# Side-chain changes in a minibinder against a SnoaL-like protein

The target was a SnoaL-like domain-containing protein from Pseudomonadota.

Target sequence: MGAEKMNRAAAECFVAAWCANWCRVDIEAVVAHLADNAEMRSPLALKLTDSPIVTGAENIRAYWQRAYGHVESADLKILNWSWDDTIARLTVWWQLDDTRASEFMDFDDAGRVVRSEAFYGK

Starting minibinder: DAFMDSWHGRLDAIMKELAGSGIAEDDRRVLKRAIRIAFIFAYYLGDPLDLDRIYAGLDPAQQEGLEILQADPDFKALDADYDAEYEASQ

The two are predicted to dock like this:
């Protein structure tokens, strides 16, 4: 029980850690934030897994390894973020090179990500 | 995905040949990363691979590297193979 309920200060720290971990493509460090039963929705997953939804931290790890295993580092930038304390939701606008996206992450009472979804608007 | 794995490997080989161009290693690394990430998002989202947009986001030394690649027959073939895969997916 090393995790505590998220608040805005913790969300700010999470955003910094999430960004740093993705810049290193440290998939294990990113997965460490997930609840075991986490659910991730991404249009990118459809092509690799026949579903836009990946359920379970181990399946999400496998998906990220398949999708990003060729990438050694990334230049991920956080453009902005917001935290809704009522529903424990973090929303992030990020940029990776010329690709911009928004993503929300919902946290459980132990401070782990239970659900996320990425949006790649044009 | 055999197309994706092949494409990545061919890019790696092409970038190794670029080492003889005089473009610095750090700039070649950034250029390769930019192309690879652009490919990943284009391929998975079903978009064209936009070399002009990649170019616009690079520093001058990296832009020089991309100019060399765009004249290279192997890179032209790699780009053309993506276009064919994209068109087949429409």
């Amino acid at each position: 029980m090393g995790a505590e309920k998220m608040n805005r200060a913790a969300a700010e720290c999470f955003v910094a850690a999430w960004c740093a971990n993705w810049c290193r493509v440290d998939i294990e460090a990113v997965v460490a934030h997930l609840a075991d039963n986490a659910e991730m929705r991404s249009p990118l997953a459809l092509k690799l897994t026949d579903s836009p939804i990946v359920t379970g931290a181990e399946n999400i790890r496998a998906y990220w390894q398949r999708a990003y295993g060729h990438v050694e580092s990334a230049d991920l930038k956080i453009l902005n973020w917001s935290w809704d304390d009522t529903i424990a939701r973090l929303t992030v606008w990020w940029q990776l090179d010329d690709t911009r996206a928004s993503e929300f992450m919902d946290f459980d009472d132990a401070g782990r990500v239970v659900r996320s979804e990425a949006f790649y608007g044009k | 995905d055999a197309f994706m794995d092949s494409w990545h490997g061919r890019l790696d080989a092409i970038m190794k040949e670029l080492a003889g161009s005089g473009i610095a290693e750090d700039d070649r690394r950034v250029l390769k990363r930019a192309i690879r990430i652009a490919f990943i998002f284009a391929y998975y989202l079903g978009d064209p691979l936009d070399l002009d947009r990649i170019y616009a986001g690079l520093d001058p030394a990296q832009q020089e590297g991309l100019e060399i690649l765009q004249a290279d027959p192997d890179f032209k073939a790699l780009d053309a193979d993506y276009d064919a895969e994209y068109e087949a997916s429409q």

Every structure and binding outcome described here was predicted by computer rather than measured.

## His8→Phe

Changing His8→Phe in the binder's first helix was computed to be unfavorable. The histidine had rested against target His70. The variant could not be placed reliably on the target, so its contacts offered no explanation.

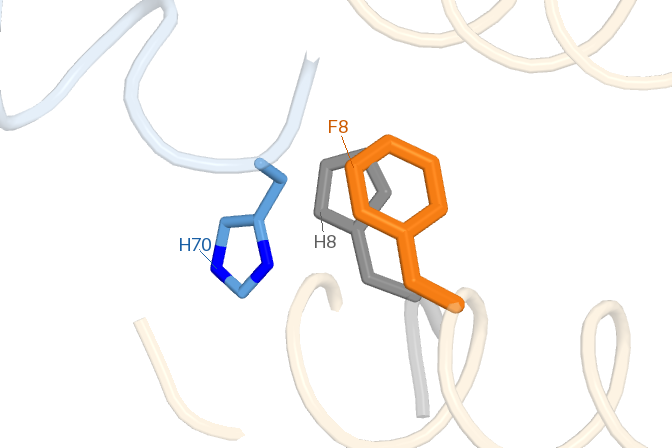
His8→Phe beside target His70, with the old side chain in gray, the new one in orange and the target in blue. Dashes in these pictures mark polar contacts in a single prediction; the text counts only contacts that most of the models share.

## Arg53→Ala

Arg53→Ala, in the third helix, scored level with the working design and was not kept. Alanine lost the hydrogen bond to the backbone of target Asp98 but still touched that residue, suggesting that the bond contributed little.

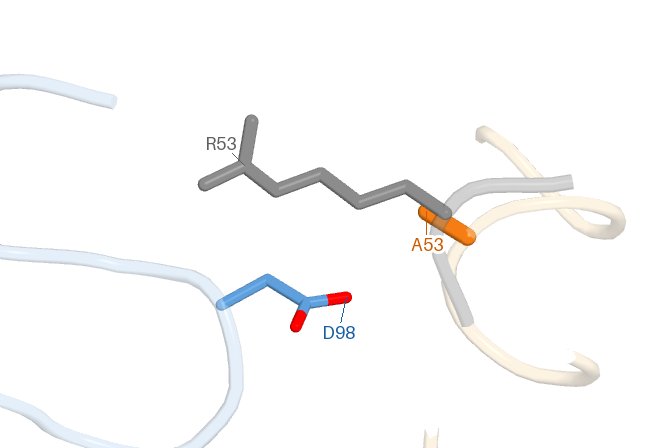
Arg53→Ala beside target Asp98.

## Arg33→His

In the second helix, Arg33→His was expected to hurt. Arginine had lain against target Ser73 and hydrogen-bonded to it. A shorter, stiffer histidine may have fitted less well, though the variant's placement was too uncertain to tell.

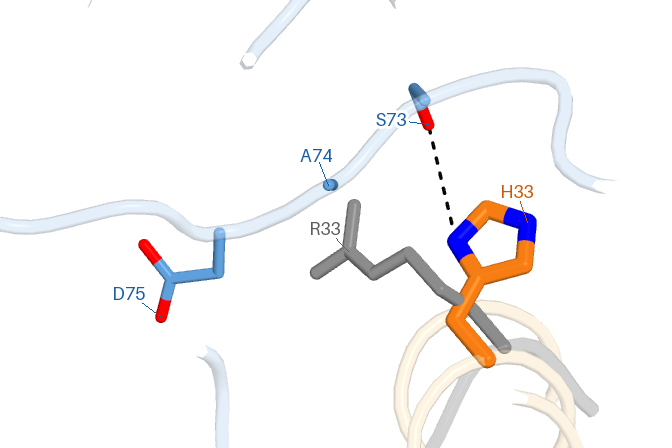
Arg33→His with target Ser73, Ala74 and Asp75.

## Leu45→Tyr

Predicted affinity fell with Leu45→Tyr, near the end of the second helix. Leucine had nestled against target Pro43, Leu44 and Tyr120. No dependable binding arrangement emerged for tyrosine, which may have been too bulky or polar for this patch.

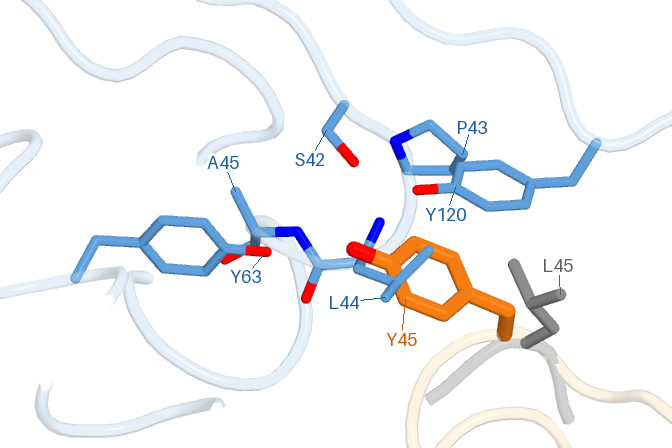
Leu45→Tyr overlaid on the earlier design's pose, near target Pro43, Leu44 and Tyr120.

## Ile37→Ser

The second-helix variant Ile37→Ser scored below the working design. Isoleucine had covered a hydrophobic cluster of target Val71, Ala74 and Leu96. Small, polar serine probably could not replace that packing, although its own contacts were unresolved.

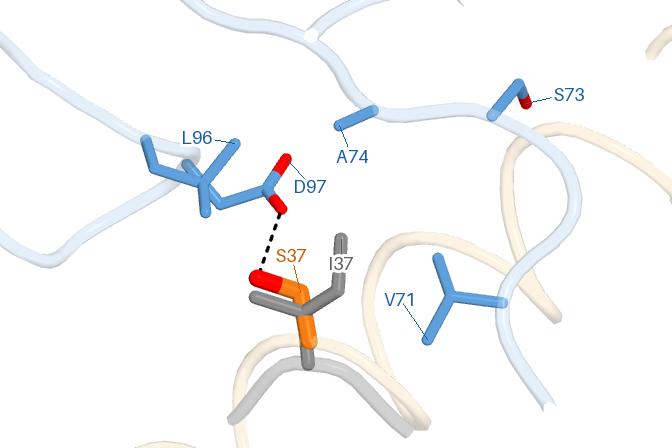
Ile37→Ser among target Val71, Ala74 and Leu96.

## Gly57→Tyr

Gly57→Tyr, in the third helix, was computed to be unfavorable. Glycine had made no consistent contact with the target, and the variant's position was uncertain, leaving the result unexplained.

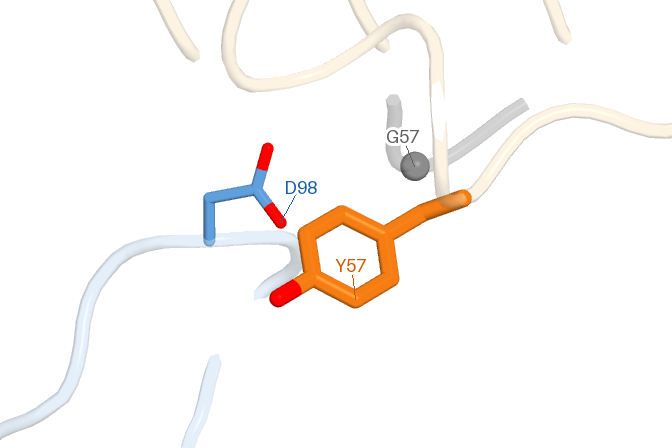
Gly57→Tyr overlaid on the earlier design's pose, near target Asp98.

## Arg36→Gln

Predicted affinity rose with Arg36→Gln in the second helix, and this variant became the working design. Arginine had simply leaned on target His70 and Val71. Glutamine kept the Val71 contact and hydrogen-bonded to the backbone of His70, while binder Arg33 gained contact with target Ala74. The shorter, neutral amide seemed better placed to meet the target's main chain.

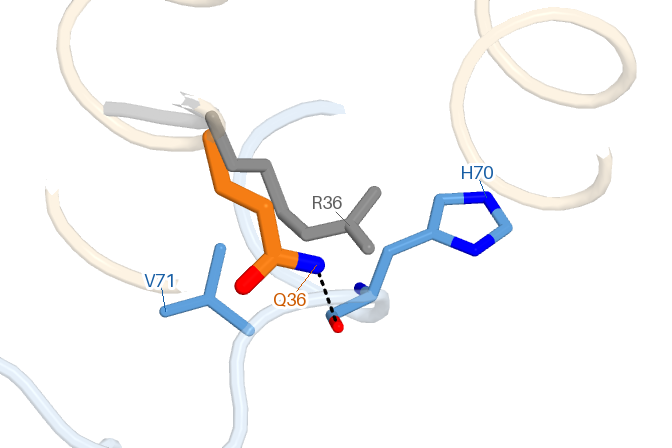
Arg36→Gln with target His70 and Val71.

## Ala34→Arg

Ala34→Arg, on the same helix, was expected to help and was carried forward. Alanine had only grazed target Asp97, whereas arginine lay against it and formed salt bridges with Asp97 and Asp98. Bringing a positive charge to this acidic loop apparently outweighed the loss of a contact between binder Ile37 and target Asp97.

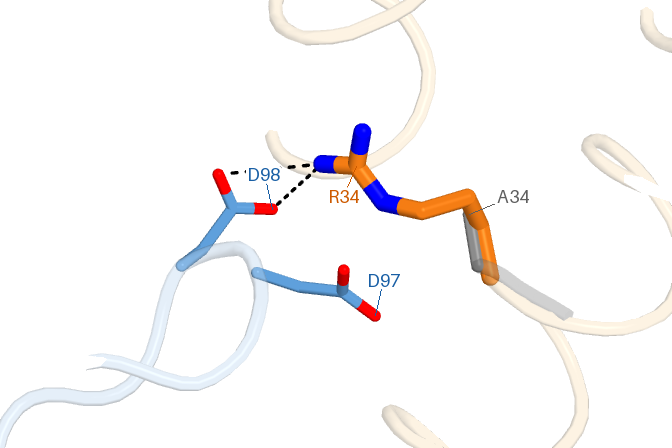
Ala34→Arg with target Asp97 and Asp98.

## Tyr44→Leu

With Tyr44→Leu in the second helix, predicted affinity rose sharply, and the change joined the working design. Tyrosine had touched target Leu44, Lys47 and Ala67. The new leucine kept the first two and met target Leu48 in place of Ala67.

Elsewhere, binder Asp1 gained contact with target Leu48, and binder Phe41 with target Trp94. A compact aliphatic side chain may have meshed better with the target's leucines, letting the surrounding interface settle.

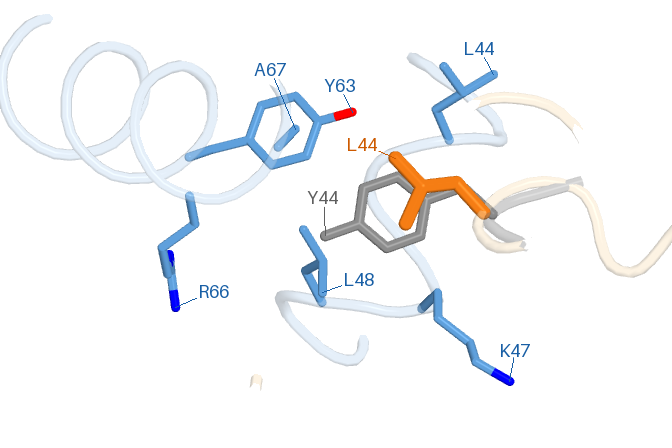
Binder Tyr44→Leu with target Leu44, Lys47, Leu48 and Ala67.

## His8→Tyr

His8→Tyr scored below the working design. Tyrosine stayed against target His70 and added a hydrogen bond to the backbone of target Ala67, but binder Phe41 lost touch with target Trp94. Accommodating the larger ring on the first helix may have disturbed packing elsewhere.

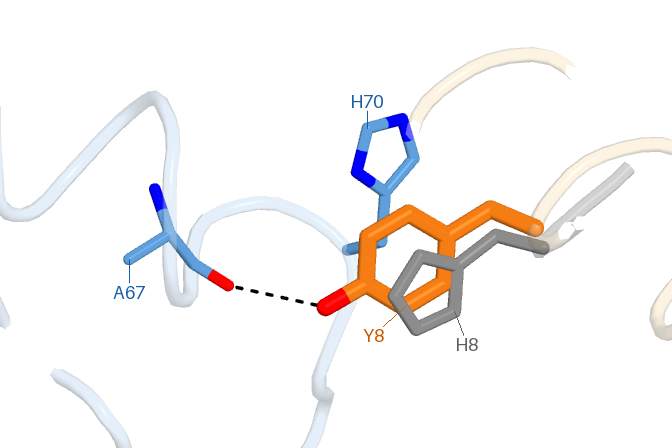
His8→Tyr with target Ala67 and His70.

## Asp47→Ser

Asp47→Ser, in the loop after the second helix, left predicted affinity about the same and was set aside. The salt bridge to target Lys122 disappeared, as did contacts from binder Ile37 to target Val71 and binder Phe41 to target Trp94. The contacts did not explain why these losses were tolerated.

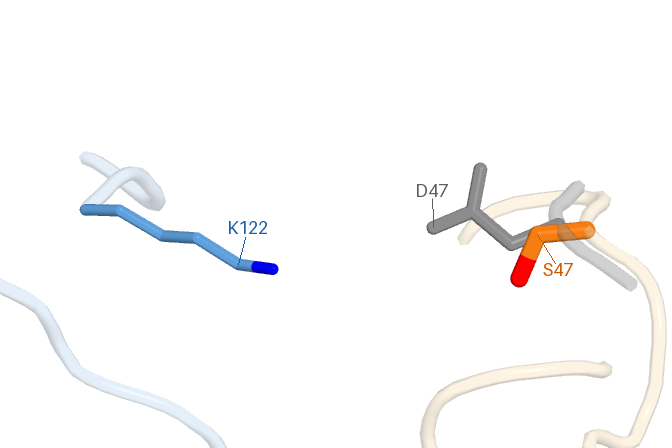
Asp47→Ser near target Lys122.

## Ile40→Asp

Ile40→Asp, in the second helix, was computed to be strongly unfavorable. Isoleucine had packed against target Tyr68. Aspartate instead hydrogen-bonded to target His70, and binder Leu44 lost contact with target Lys47. Stripping water from a carboxylate is costly, and the new bond probably could not repay both that cost and the missing hydrophobic packing.

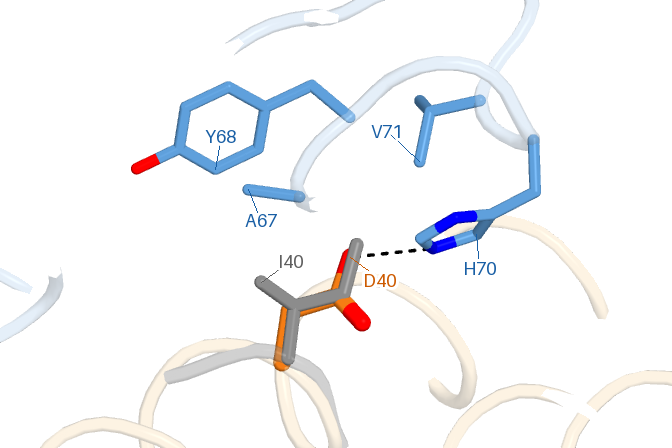
Ile40→Asp with target Ala67, Tyr68, His70 and Val71.

## His8→Met

His8→Met was computed to be roughly neutral, so histidine stayed. Methionine also rested on target His70, although binder Met4 lost contact with target Ala67. A flexible, uncharged chain seemed an adequate substitute here.

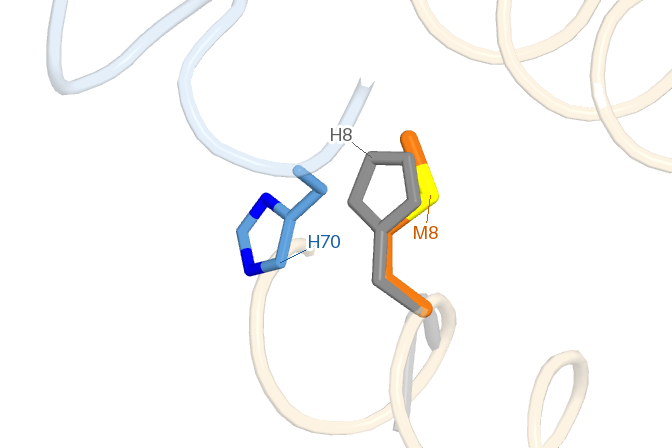
His8→Met beside target His70.

## Arg33→Glu

The charge reversal Arg33→Glu scored on a par with the working design and was not adopted. By now, arginine touched target Ser73 and Ala74 and formed a salt bridge with target Asp97. Glutamate engaged only Ser73, through packing and a hydrogen bond, and binder Ile37 lost contact with target Ala74. The salt bridge therefore appeared dispensable.

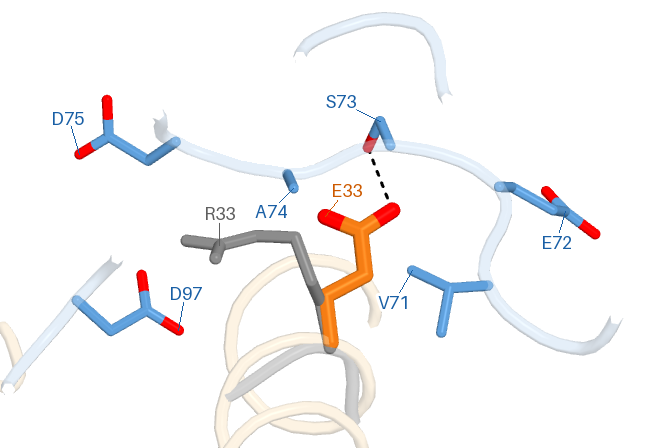
Arg33→Glu with target Ser73, Ala74 and Asp97.

## Arg33→Lys

Predicted affinity held steady with Arg33→Lys, and arginine was retained. Of arginine's partners, lysine kept only target Ser73, while binder Leu45 lost contact with target Pro43. Reaching Ser73 with a flexible polar chain may have mattered more than charge, which would also fit the poorer result for histidine.

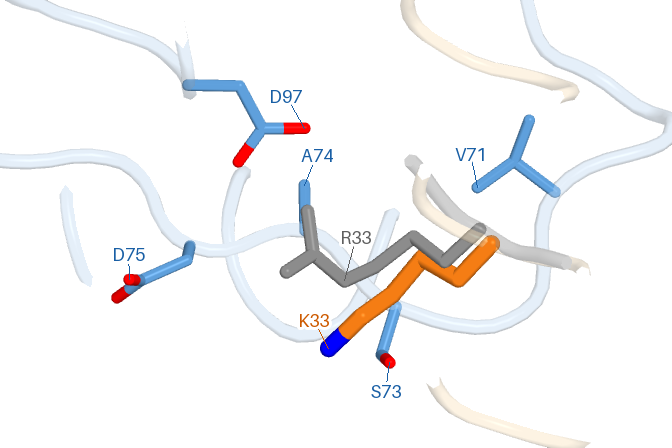
Arg33→Lys with target Ser73, Ala74 and Asp97.

## His8→Lys

His8→Lys was expected to hurt. Lysine preserved the contact with target His70 and hydrogen-bonded to the backbone of target Ala67. However, binder Asp5 and Gln36 both lost their hydrogen bonds to His70, and Gln36 also left target Val71. As with tyrosine, the new bond seemed to come at the expense of existing interactions.

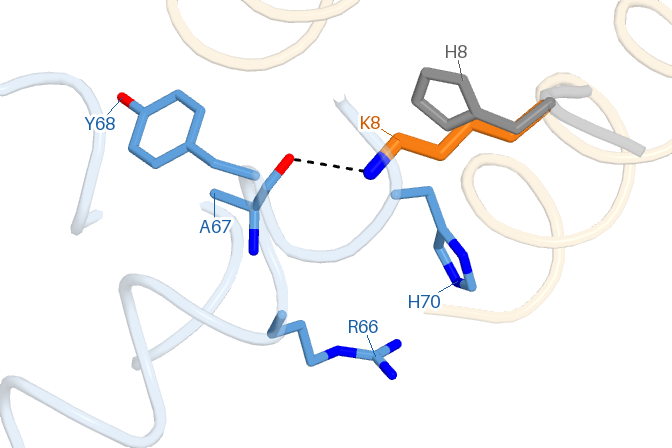
His8→Lys with target Arg66, Ala67, Tyr68 and His70.

## Arg53→Lys

Arg53→Lys made no clear difference to predicted affinity and was not kept. Lysine only brushed target Asp98, without arginine's hydrogen bond to its backbone, and binder Ile37 lost contact with target Ala74. This third-helix position again appeared to bear little load.

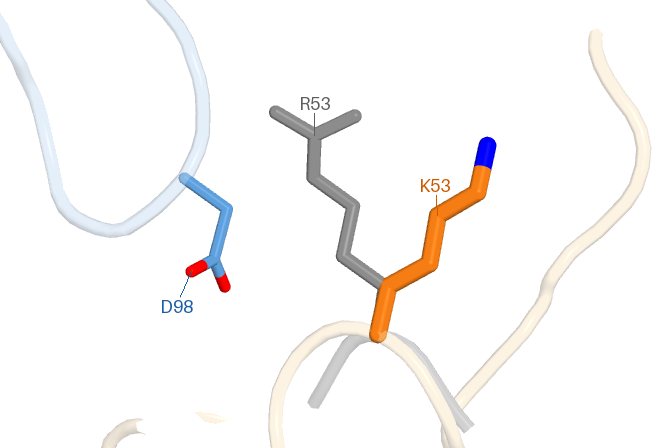
Arg53→Lys beside target Asp98.

## Arg53→Ala in the updated design

Made in the updated working design, Arg53→Ala was again computed to be neutral, and arginine remained. Alanine gave up the backbone hydrogen bond and scarcely reached target Asp98, suggesting that neither length nor charge was needed here.

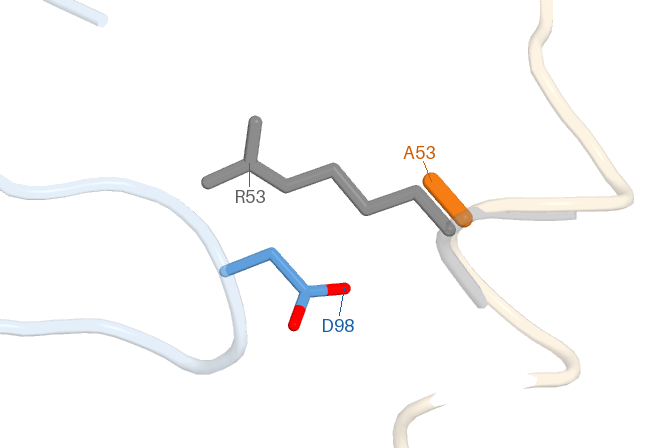
Arg53→Ala near target Asp98.

## Arg36→Gln, Ala34→Arg and Tyr44→Leu together

The best design combined Arg36→Gln, Ala34→Arg and Tyr44→Leu, all on the second helix. It scored far above the start, and its interface was predicted with confidence.

Final sequence: DAFMDSWHGRLDAIMKELAGSGIAEDDRRVLKRRIQIAFIFAYLLGDPLDLDRIYAGLDPAQQEGLEILQADPDFKALDADYDAEYEASQ

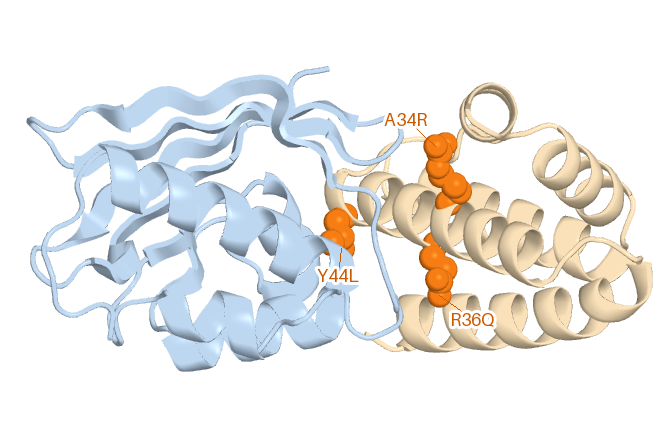
The whole final complex, with the target in pale blue, the binder in pale orange and the side chains that differ from the start as orange spheres.

## What this target wants from a binder

The predictions favored a hydrophobic face along the binder's second helix. Ile37 covered target Val71, Ala74 and Leu96, Ile40 met target Tyr68, and Leu45 touched target Pro43 and Leu44. Binder Phe41, which was never varied, lay among target Leu44, Trp94, Leu96, Thr99 and Tyr120. Leucine was preferred to tyrosine at binder positions 44 and 45, strongly so at 44. Serine at 37 and especially aspartate at 40 were changes to avoid.

Around that face, the predictions favored polar side chains matched to the target's loops: glutamine at binder position 36 for the backbone of target His70, and arginine at 34 for the acidic loop around target Asp97. Binder position 8 accepted histidine or methionine against target His70, while phenylalanine, tyrosine and lysine were expected to hurt.

Binder position 33 tolerated flexible side chains of either charge, though histidine was unfavorable, and positions 47 and 53 were indifferent to the changes tried. An added hydrogen bond was not enough by itself: the predictions favored it when the surrounding packing and polar contacts were largely preserved.